Interviewer: What surface does this minibinder cover?

Designer: A patch of strands and adjoining loops on a DNA ligase D 3'-phosphoesterase domain-containing protein from Rubrobacteraceae, where hydrophobic side chains lie among charged ones. Every structure and outcome here is computed, not measured.

Interviewer: The target sequence is: MRRRSRRGATVRVPRFVVQEHYATSHHFDLRLERDGALVSWAVPKGMPEDPTKNRLAIRVDDHDLSHLIVEDGTPVEGVPGAVKKSIWDGGTYEAEEFGEDMVIVTFNGRRLKGKYSIFRAGKNWLVHKMKQGA

The 83-residue starting binder is: QETREERRYKRFVRRFLRRILRKLKRAKRRFPGNRRKLKRIARRVFKRYLRFQKRNEEIFDKLLERDYNFDPEPQNLLFTFIA

Structure prediction before any mutation:
């Protein structure tokens, strides 16, 4: 886990991206920069909107850092102005925990702000938006 | 929208989560402000939760396919202590 030092203004915090896909099926991918790669989950219904709803997250293979940007401009048939793959959100995050079964992060994105947990649930994972002030 | 089977599964899982919640609330009352102790207790409770999920994998898979509306209070408290 990257820790903030007293000189911390010079330490680059890790980035995240949430990509939106319209191709085969409408879904989202959450990717967290960690140790030179993107730790990744598919999030079929998108990130949770409030603390009362968790969202399914399916762990997938790590992706290389080139996936922080989206270069696919292919139009989506029947959805004017939409492309098959786009950035839904992006920014930085701070991790309090980043383990095999549990990831606890604070997002500083354009849409995602605040604390979330991503944790094992059976063979898959859940994303939980934590209560404000927790 | 929920089926009868899905409601049964949610009640089963919620019963376990509520037991976790009671344990965490008791720990908070017994060791107020002791973050290291509460973190240790919460991590032990989380391992029990993972084992419960493994023993009931089919139930969790069915719940995850359809409905993500778990009881959030036990999870919030658990992760508050772990963090």

What does F46E+I82V do to the binder?

Designer: It ranks worse than the start, our working design. Helix 2 trades an aromatic ring for a charge, and a helix 4 side chain shrinks. Neither design has a reliable pose, so contacts cannot explain the result.

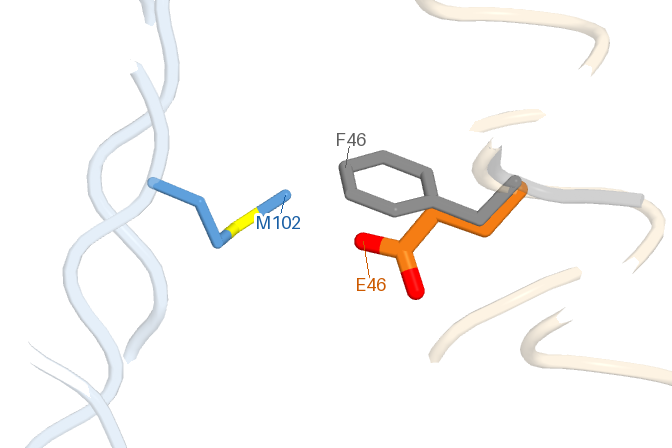
F46E near target M102, with the old binder laid onto the new pose, the old side chain gray, the new orange and target residues blue. Each close-up shows one of several predicted models, with close polar atoms joined by dashes; the text follows the consensus of the predictions, so the two can differ.

Interviewer: And L64Y, in helix 3?

Designer: It is predicted to be neutral, so leucine stays. With the larger aromatic side chain, the binder's placement remains uncertain.

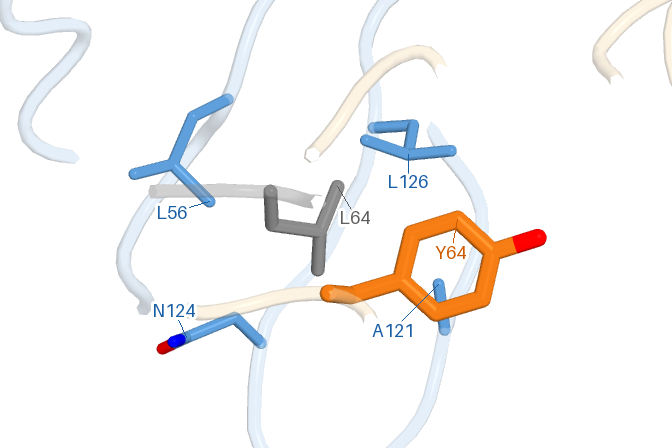
L64Y with target L56, A121, N124 and L126.

Interviewer: What about P72S?

Designer: The ranking hardly moves, and proline is kept. Serine allows more backbone freedom in helix 4, but no dependable pose emerges.

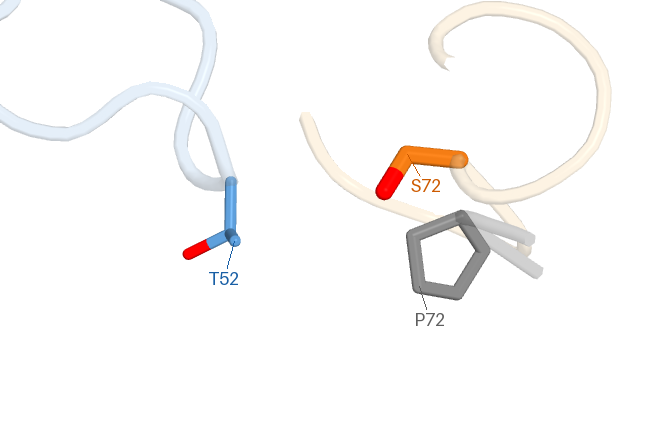
P72S near target T52, with the old binder overlaid on the new pose.

Interviewer: How does Q53Y+N69L fare?

Designer: About level with the working design, which stands. Amides in helix 2 and a loop become more hydrophobic, without settling where the binder sits.

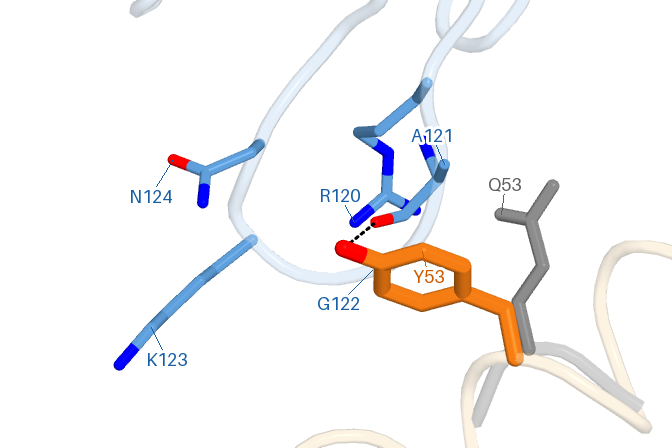
Q53Y beside target residues R120 through N124.

Interviewer: And F46V+N69A?

Designer: This candidate is a poorer predicted binder. Both side chains shrink, but there are no trustworthy contacts to interpret.

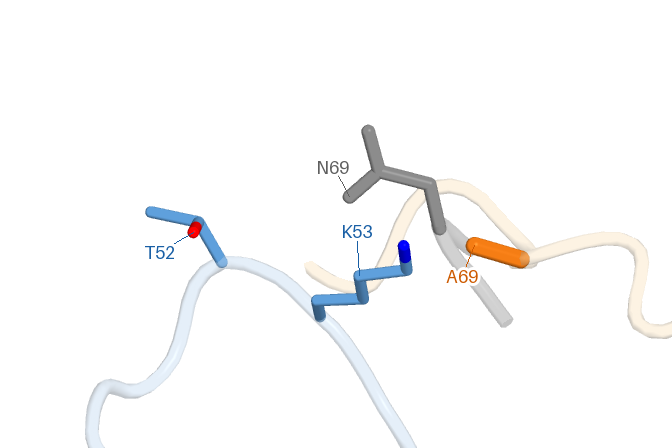
N69A with target T52 and K53.

Interviewer: What happens with E57L+L64V+Y68R?

Designer: It is computed to be unfavorable. Helix 3 loses an acid and has a leucine shortened, while the following loop gains a positive charge. The pose stays unresolved, as does the cause.

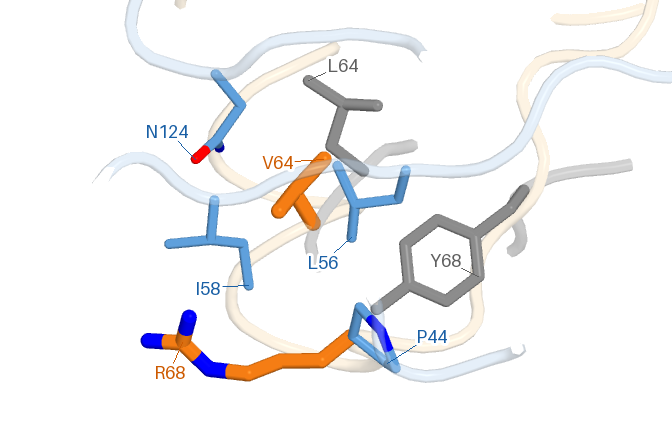
Y68R and L64V with target P44, L56, I58 and N124, the old binder overlaid on the new pose.

Interviewer: And L64E+P72Y?

Designer: That ranks worse. A hydrophobic side chain turns acidic and proline becomes a bulky aromatic, with no reliable structure to show which matters.

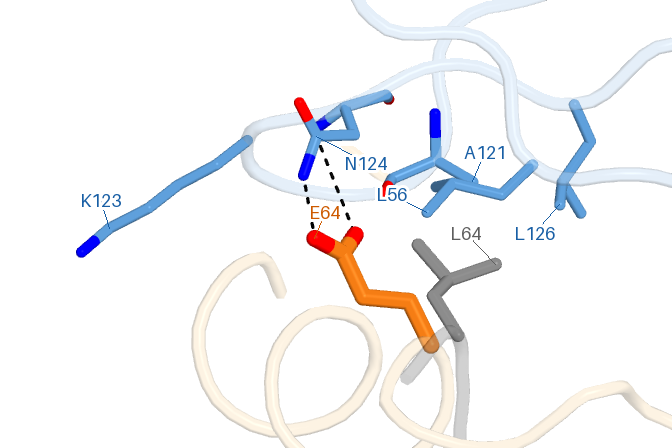
L64E among target L56, A121, N124 and L126.

Interviewer: What about F46R alone?

Designer: It is predicted to be deleterious. The pose is uncertain, but this single substitution suggests that position 46 prefers a hydrophobic ring to a long, charged chain.

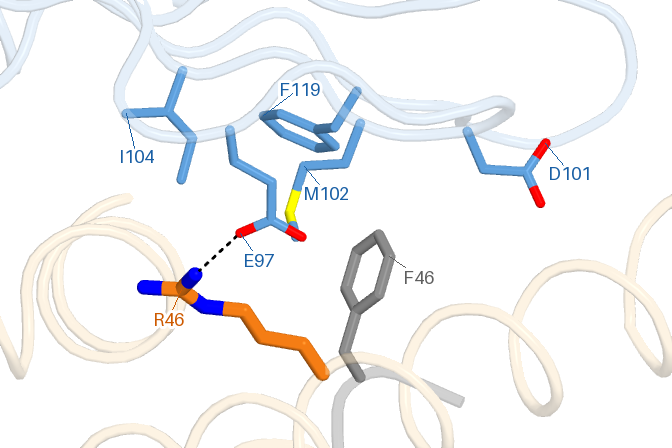
F46R with target E97, D101, M102, I104 and F119.

Interviewer: And F46I+F79Y+I82R?

Designer: It ranks worse, leaving the start as the working design. Position 46 loses its ring while helix 4 gains a hydroxyl and a charge. No firm contacts are available to explain the drop.

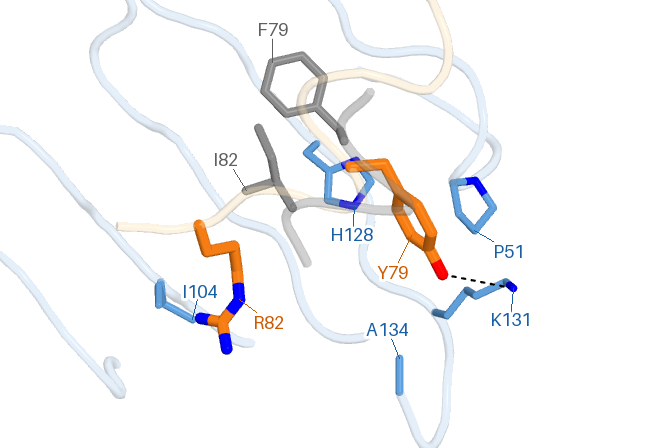
F79Y and I82R near target I104, H128 and K131, with the old binder overlaid on the new pose.

Interviewer: How does L17Q+E57I+N69D do?

Designer: It ranks better and becomes the working design. A credible pose now appears, with binder I57 in helix 3 against target G122, and binder loop residue D69 against target K53. Binder Q17, in helix 1, makes no consistent contact. Isoleucine may suit the exposed backbone at glycine, and aspartate the positive lysine, but no substitution can be credited alone.

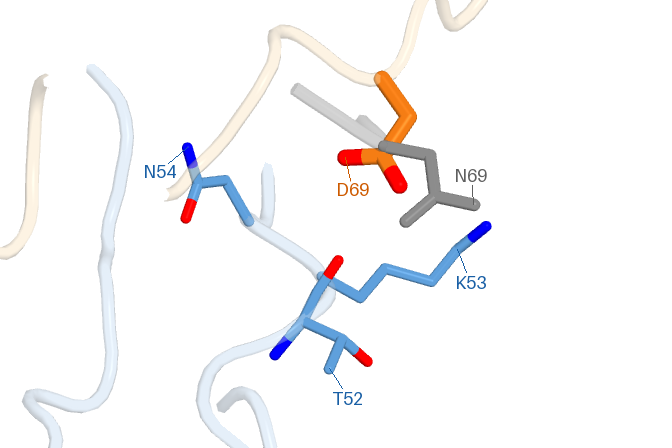
N69D with target T52, K53 and N54.

Interviewer: What does N76D do?

Designer: It is a far better predicted binder and is carried forward. In helix 4, both asparagine and aspartate touch target H128 and K131, hydrogen bonding to the histidine and to the lysine's backbone. Those unchanged contacts do not explain the gain. Plausibly, the negative charge strengthens the hydrogen bonds and complements the nearby lysine.

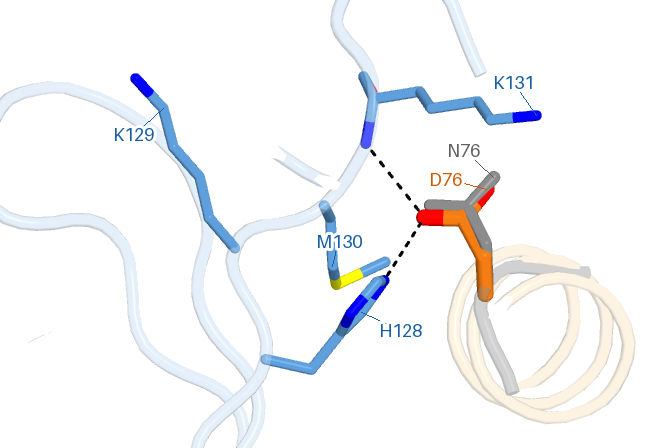
N76D with target H128, K129, M130 and K131.

Interviewer: And F79Y by itself?

Designer: It is computed to be highly unfavorable. Binder F79, in helix 4, nestles among target M102, I104, S117, F119 and M130; with tyrosine, the binder cannot be placed reliably. This largely hydrophobic site probably lacks room or a suitable hydrogen-bond partner for the added hydroxyl.

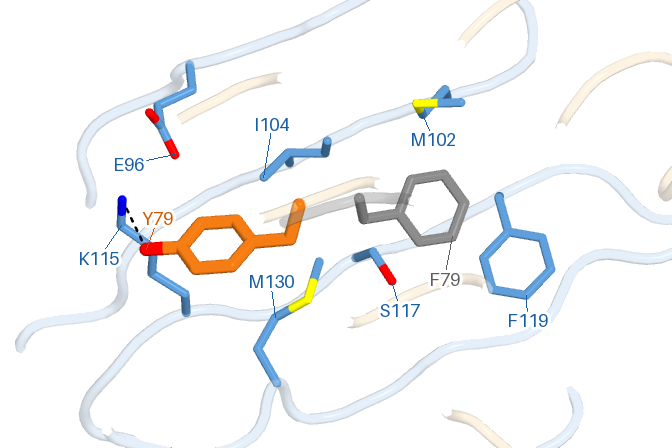
F79Y among target M102, I104, S117, F119 and M130.

Interviewer: What about F46G+L64F?

Designer: It ranks far worse, and the pose becomes uncertain. Binder F46 normally covers target D101, M102 and F119, while binder L64 meets target A121 and L126. Glycine removes that cover and tends to destabilize helices, although crowding at 64 could also contribute.

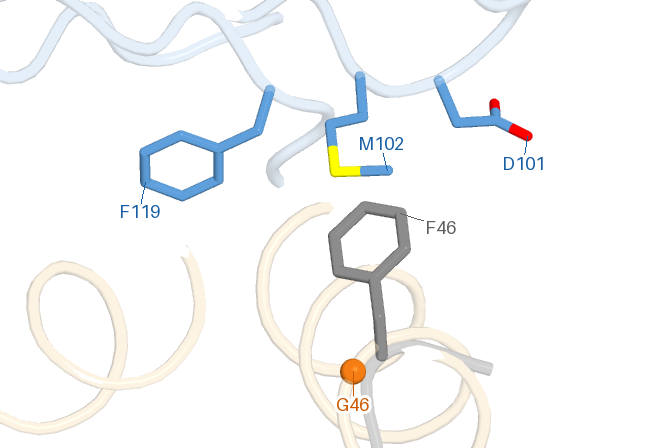
F46G with target D101, M102 and F119, the variant laid onto the earlier pose.

Interviewer: And P72M+F79M+T80L?

Designer: This is a much poorer predicted binder, with no dependable pose. In the working design, P72 touches target T52, T80 touches target A134, and F79 occupies the hydrophobic site. Flexible methionine may fill that site less well than a flat ring, but the effects cannot be separated.

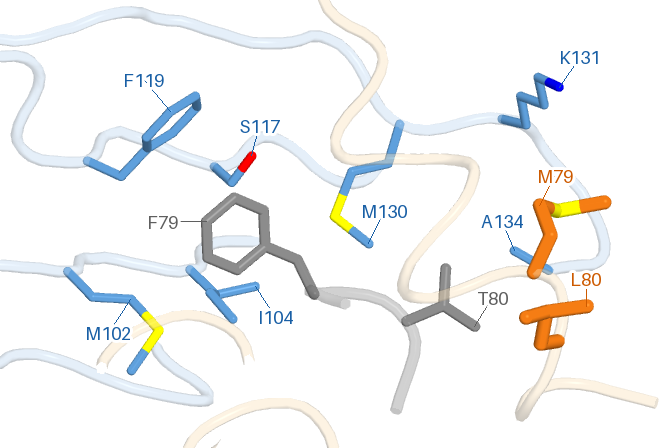
F79M and T80L near target M102, F119, M130 and A134, the variant laid onto the earlier pose.

Interviewer: How does F79V+T80Y compare?

Designer: It is predicted to be strongly deleterious, and the placement is again unclear. Valine probably cannot span the site from target M102 to M130, while tyrosine adds bulk where threonine meets target A134. Together, the variants at 79 suggest that shape matters as well as hydrophobicity.

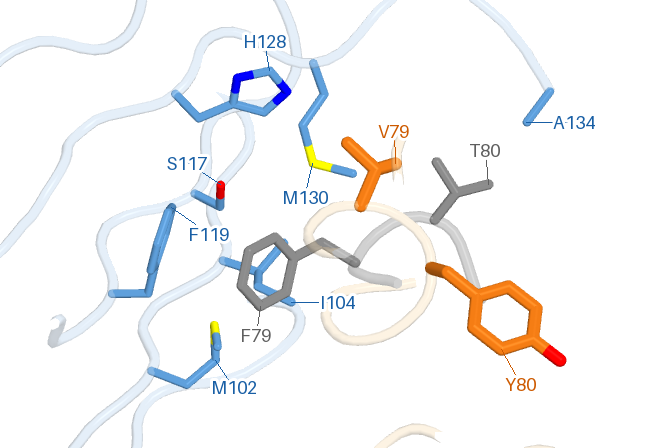
F79V and T80Y with target M102, I104, F119, M130 and A134.

Interviewer: And D67N+D76I+T80I?

Designer: That ranks far worse and has no trustworthy pose. Binder loop residue D67 loses the charge behind its salt bridge to target K45. Isoleucine's side chain cannot replace binder D76 in hydrogen bonding to target H128 and K131, and position 80 loses a hydroxyl beside target A134. The missing acids are a plausible, unproven cause.

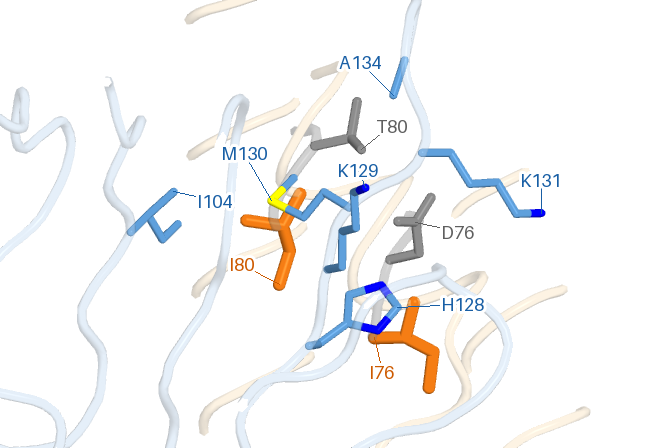
D76I and T80I near target H128, K131 and A134, the variant laid onto the earlier pose.

Interviewer: What happens with Q53T+Q75F?

Designer: It is computed to be highly favorable, and both substitutions join the working design. Binder Q75 touches target F119, whereas F75 also reaches target L126. Binder Q53 hydrogen bonds to the backbone of target R120, A121 and G122, while T53 only grazes the last two. Elsewhere, binder Y49 gains contact with target R120, and binder F60 with target A121 and G122. The ring may extend hydrophobic coverage while the smaller threonine lets its neighbors approach, though their shares are unknown.

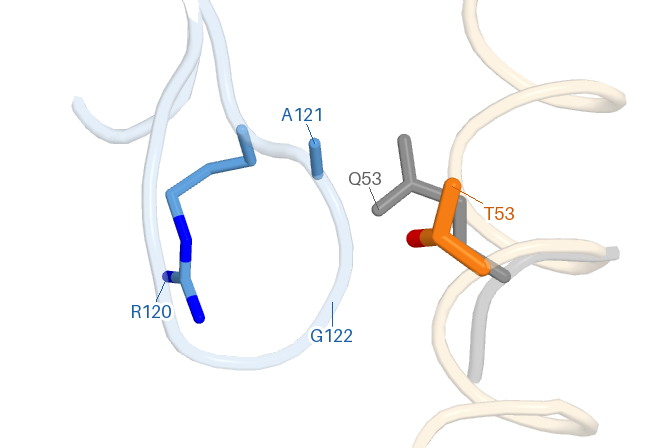
Q53T with target R120, A121 and G122.

Interviewer: And L50Q+P72D+F75L?

Designer: It ranks far worse. Binder position 50 exchanges contact with target D101 for a hydrogen bond to the target R120 backbone. Binder D72 still meets target T52, adding target P51 and a salt bridge to K131, and binder T53 bonds to the target G122 backbone. However, binder L75 touches target F119 and H128 without reaching L126, and binder Y49 loses target F119 and R120, including its backbone hydrogen bond. The new polar contacts apparently fail to repay the lost packing.

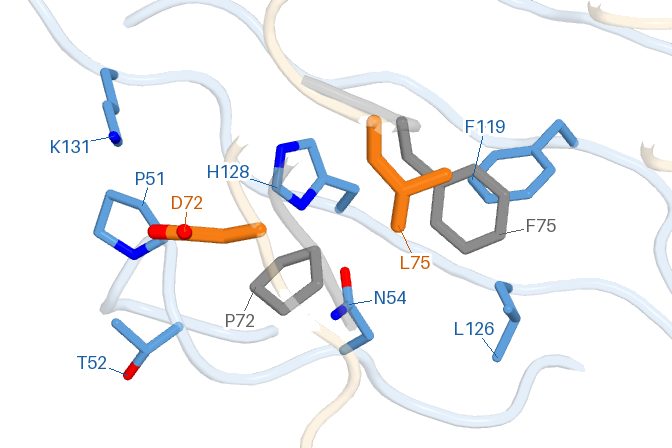
P72D and F75L with target P51, T52, F119, L126, H128 and K131.

Interviewer: What about T53L+F75I?

Designer: It is predicted to be neutral and is not adopted. Binder L53 rests against target R120, A121 and G122 more fully than threonine does, while binder I75 keeps target F119 and swaps L126 for H128. Binder L64 gains target N124, but binder F46 loses target F119 and binder F60 loses target G122. Gains and losses may cancel, and a ring at 75 appears dispensable in this pairing.

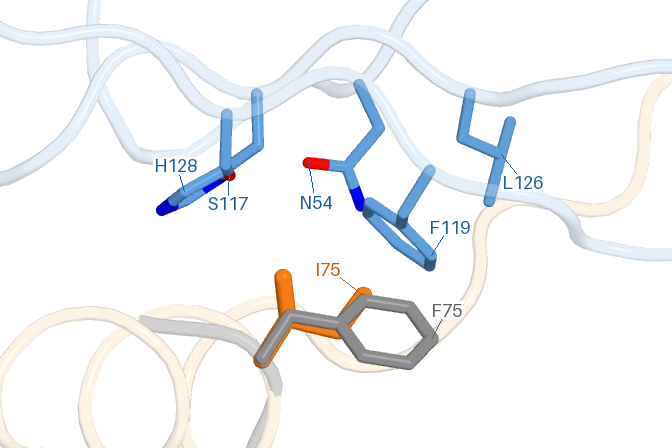
F75I with target N54, S117, F119, L126 and H128.

Interviewer: Which design is best overall?

Designer: The one carrying L17Q+Q53T+E57I+N69D+Q75F+N76D. It ranks far better than the start and has a confidently predicted interface.

Its sequence is: QETREERRYKRFVRRFQRRILRKLKRAKRRFPGNRRKLKRIARRVFKRYLRFTKRNIEIFDKLLERDYDFDPEPFDLLFTFIA

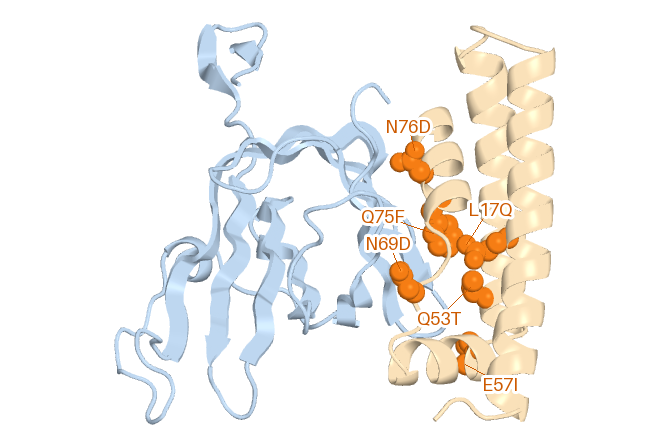
The final complex, with the target pale blue, the binder pale orange and side chains that differ from the start as orange spheres.

Interviewer: What does this target want from a binder?

Designer: The predictions favor hydrophobic coverage of the strands, with complementary charges around it. On the binder, that means phenylalanine at 79 and 46 over target M102 and F119, and hydrophobic side chains such as F75 and L64 near target L126. Binder Y49, I57 and F60 line the target stretch from R120 to G122.

Aspartate at binder position 76, beside target H128 and K131, gives the clearest single predicted gain. The model also shows salt bridges from binder D67 to target K45, and from binder K39 and R43 to target E97, though none is tested alone.

The predictions argue against a hydroxyl or smaller side chain at 79, charge or loss of the ring at 46, removing the acids at 67 and 76 together, and giving up packing for extra polar contacts.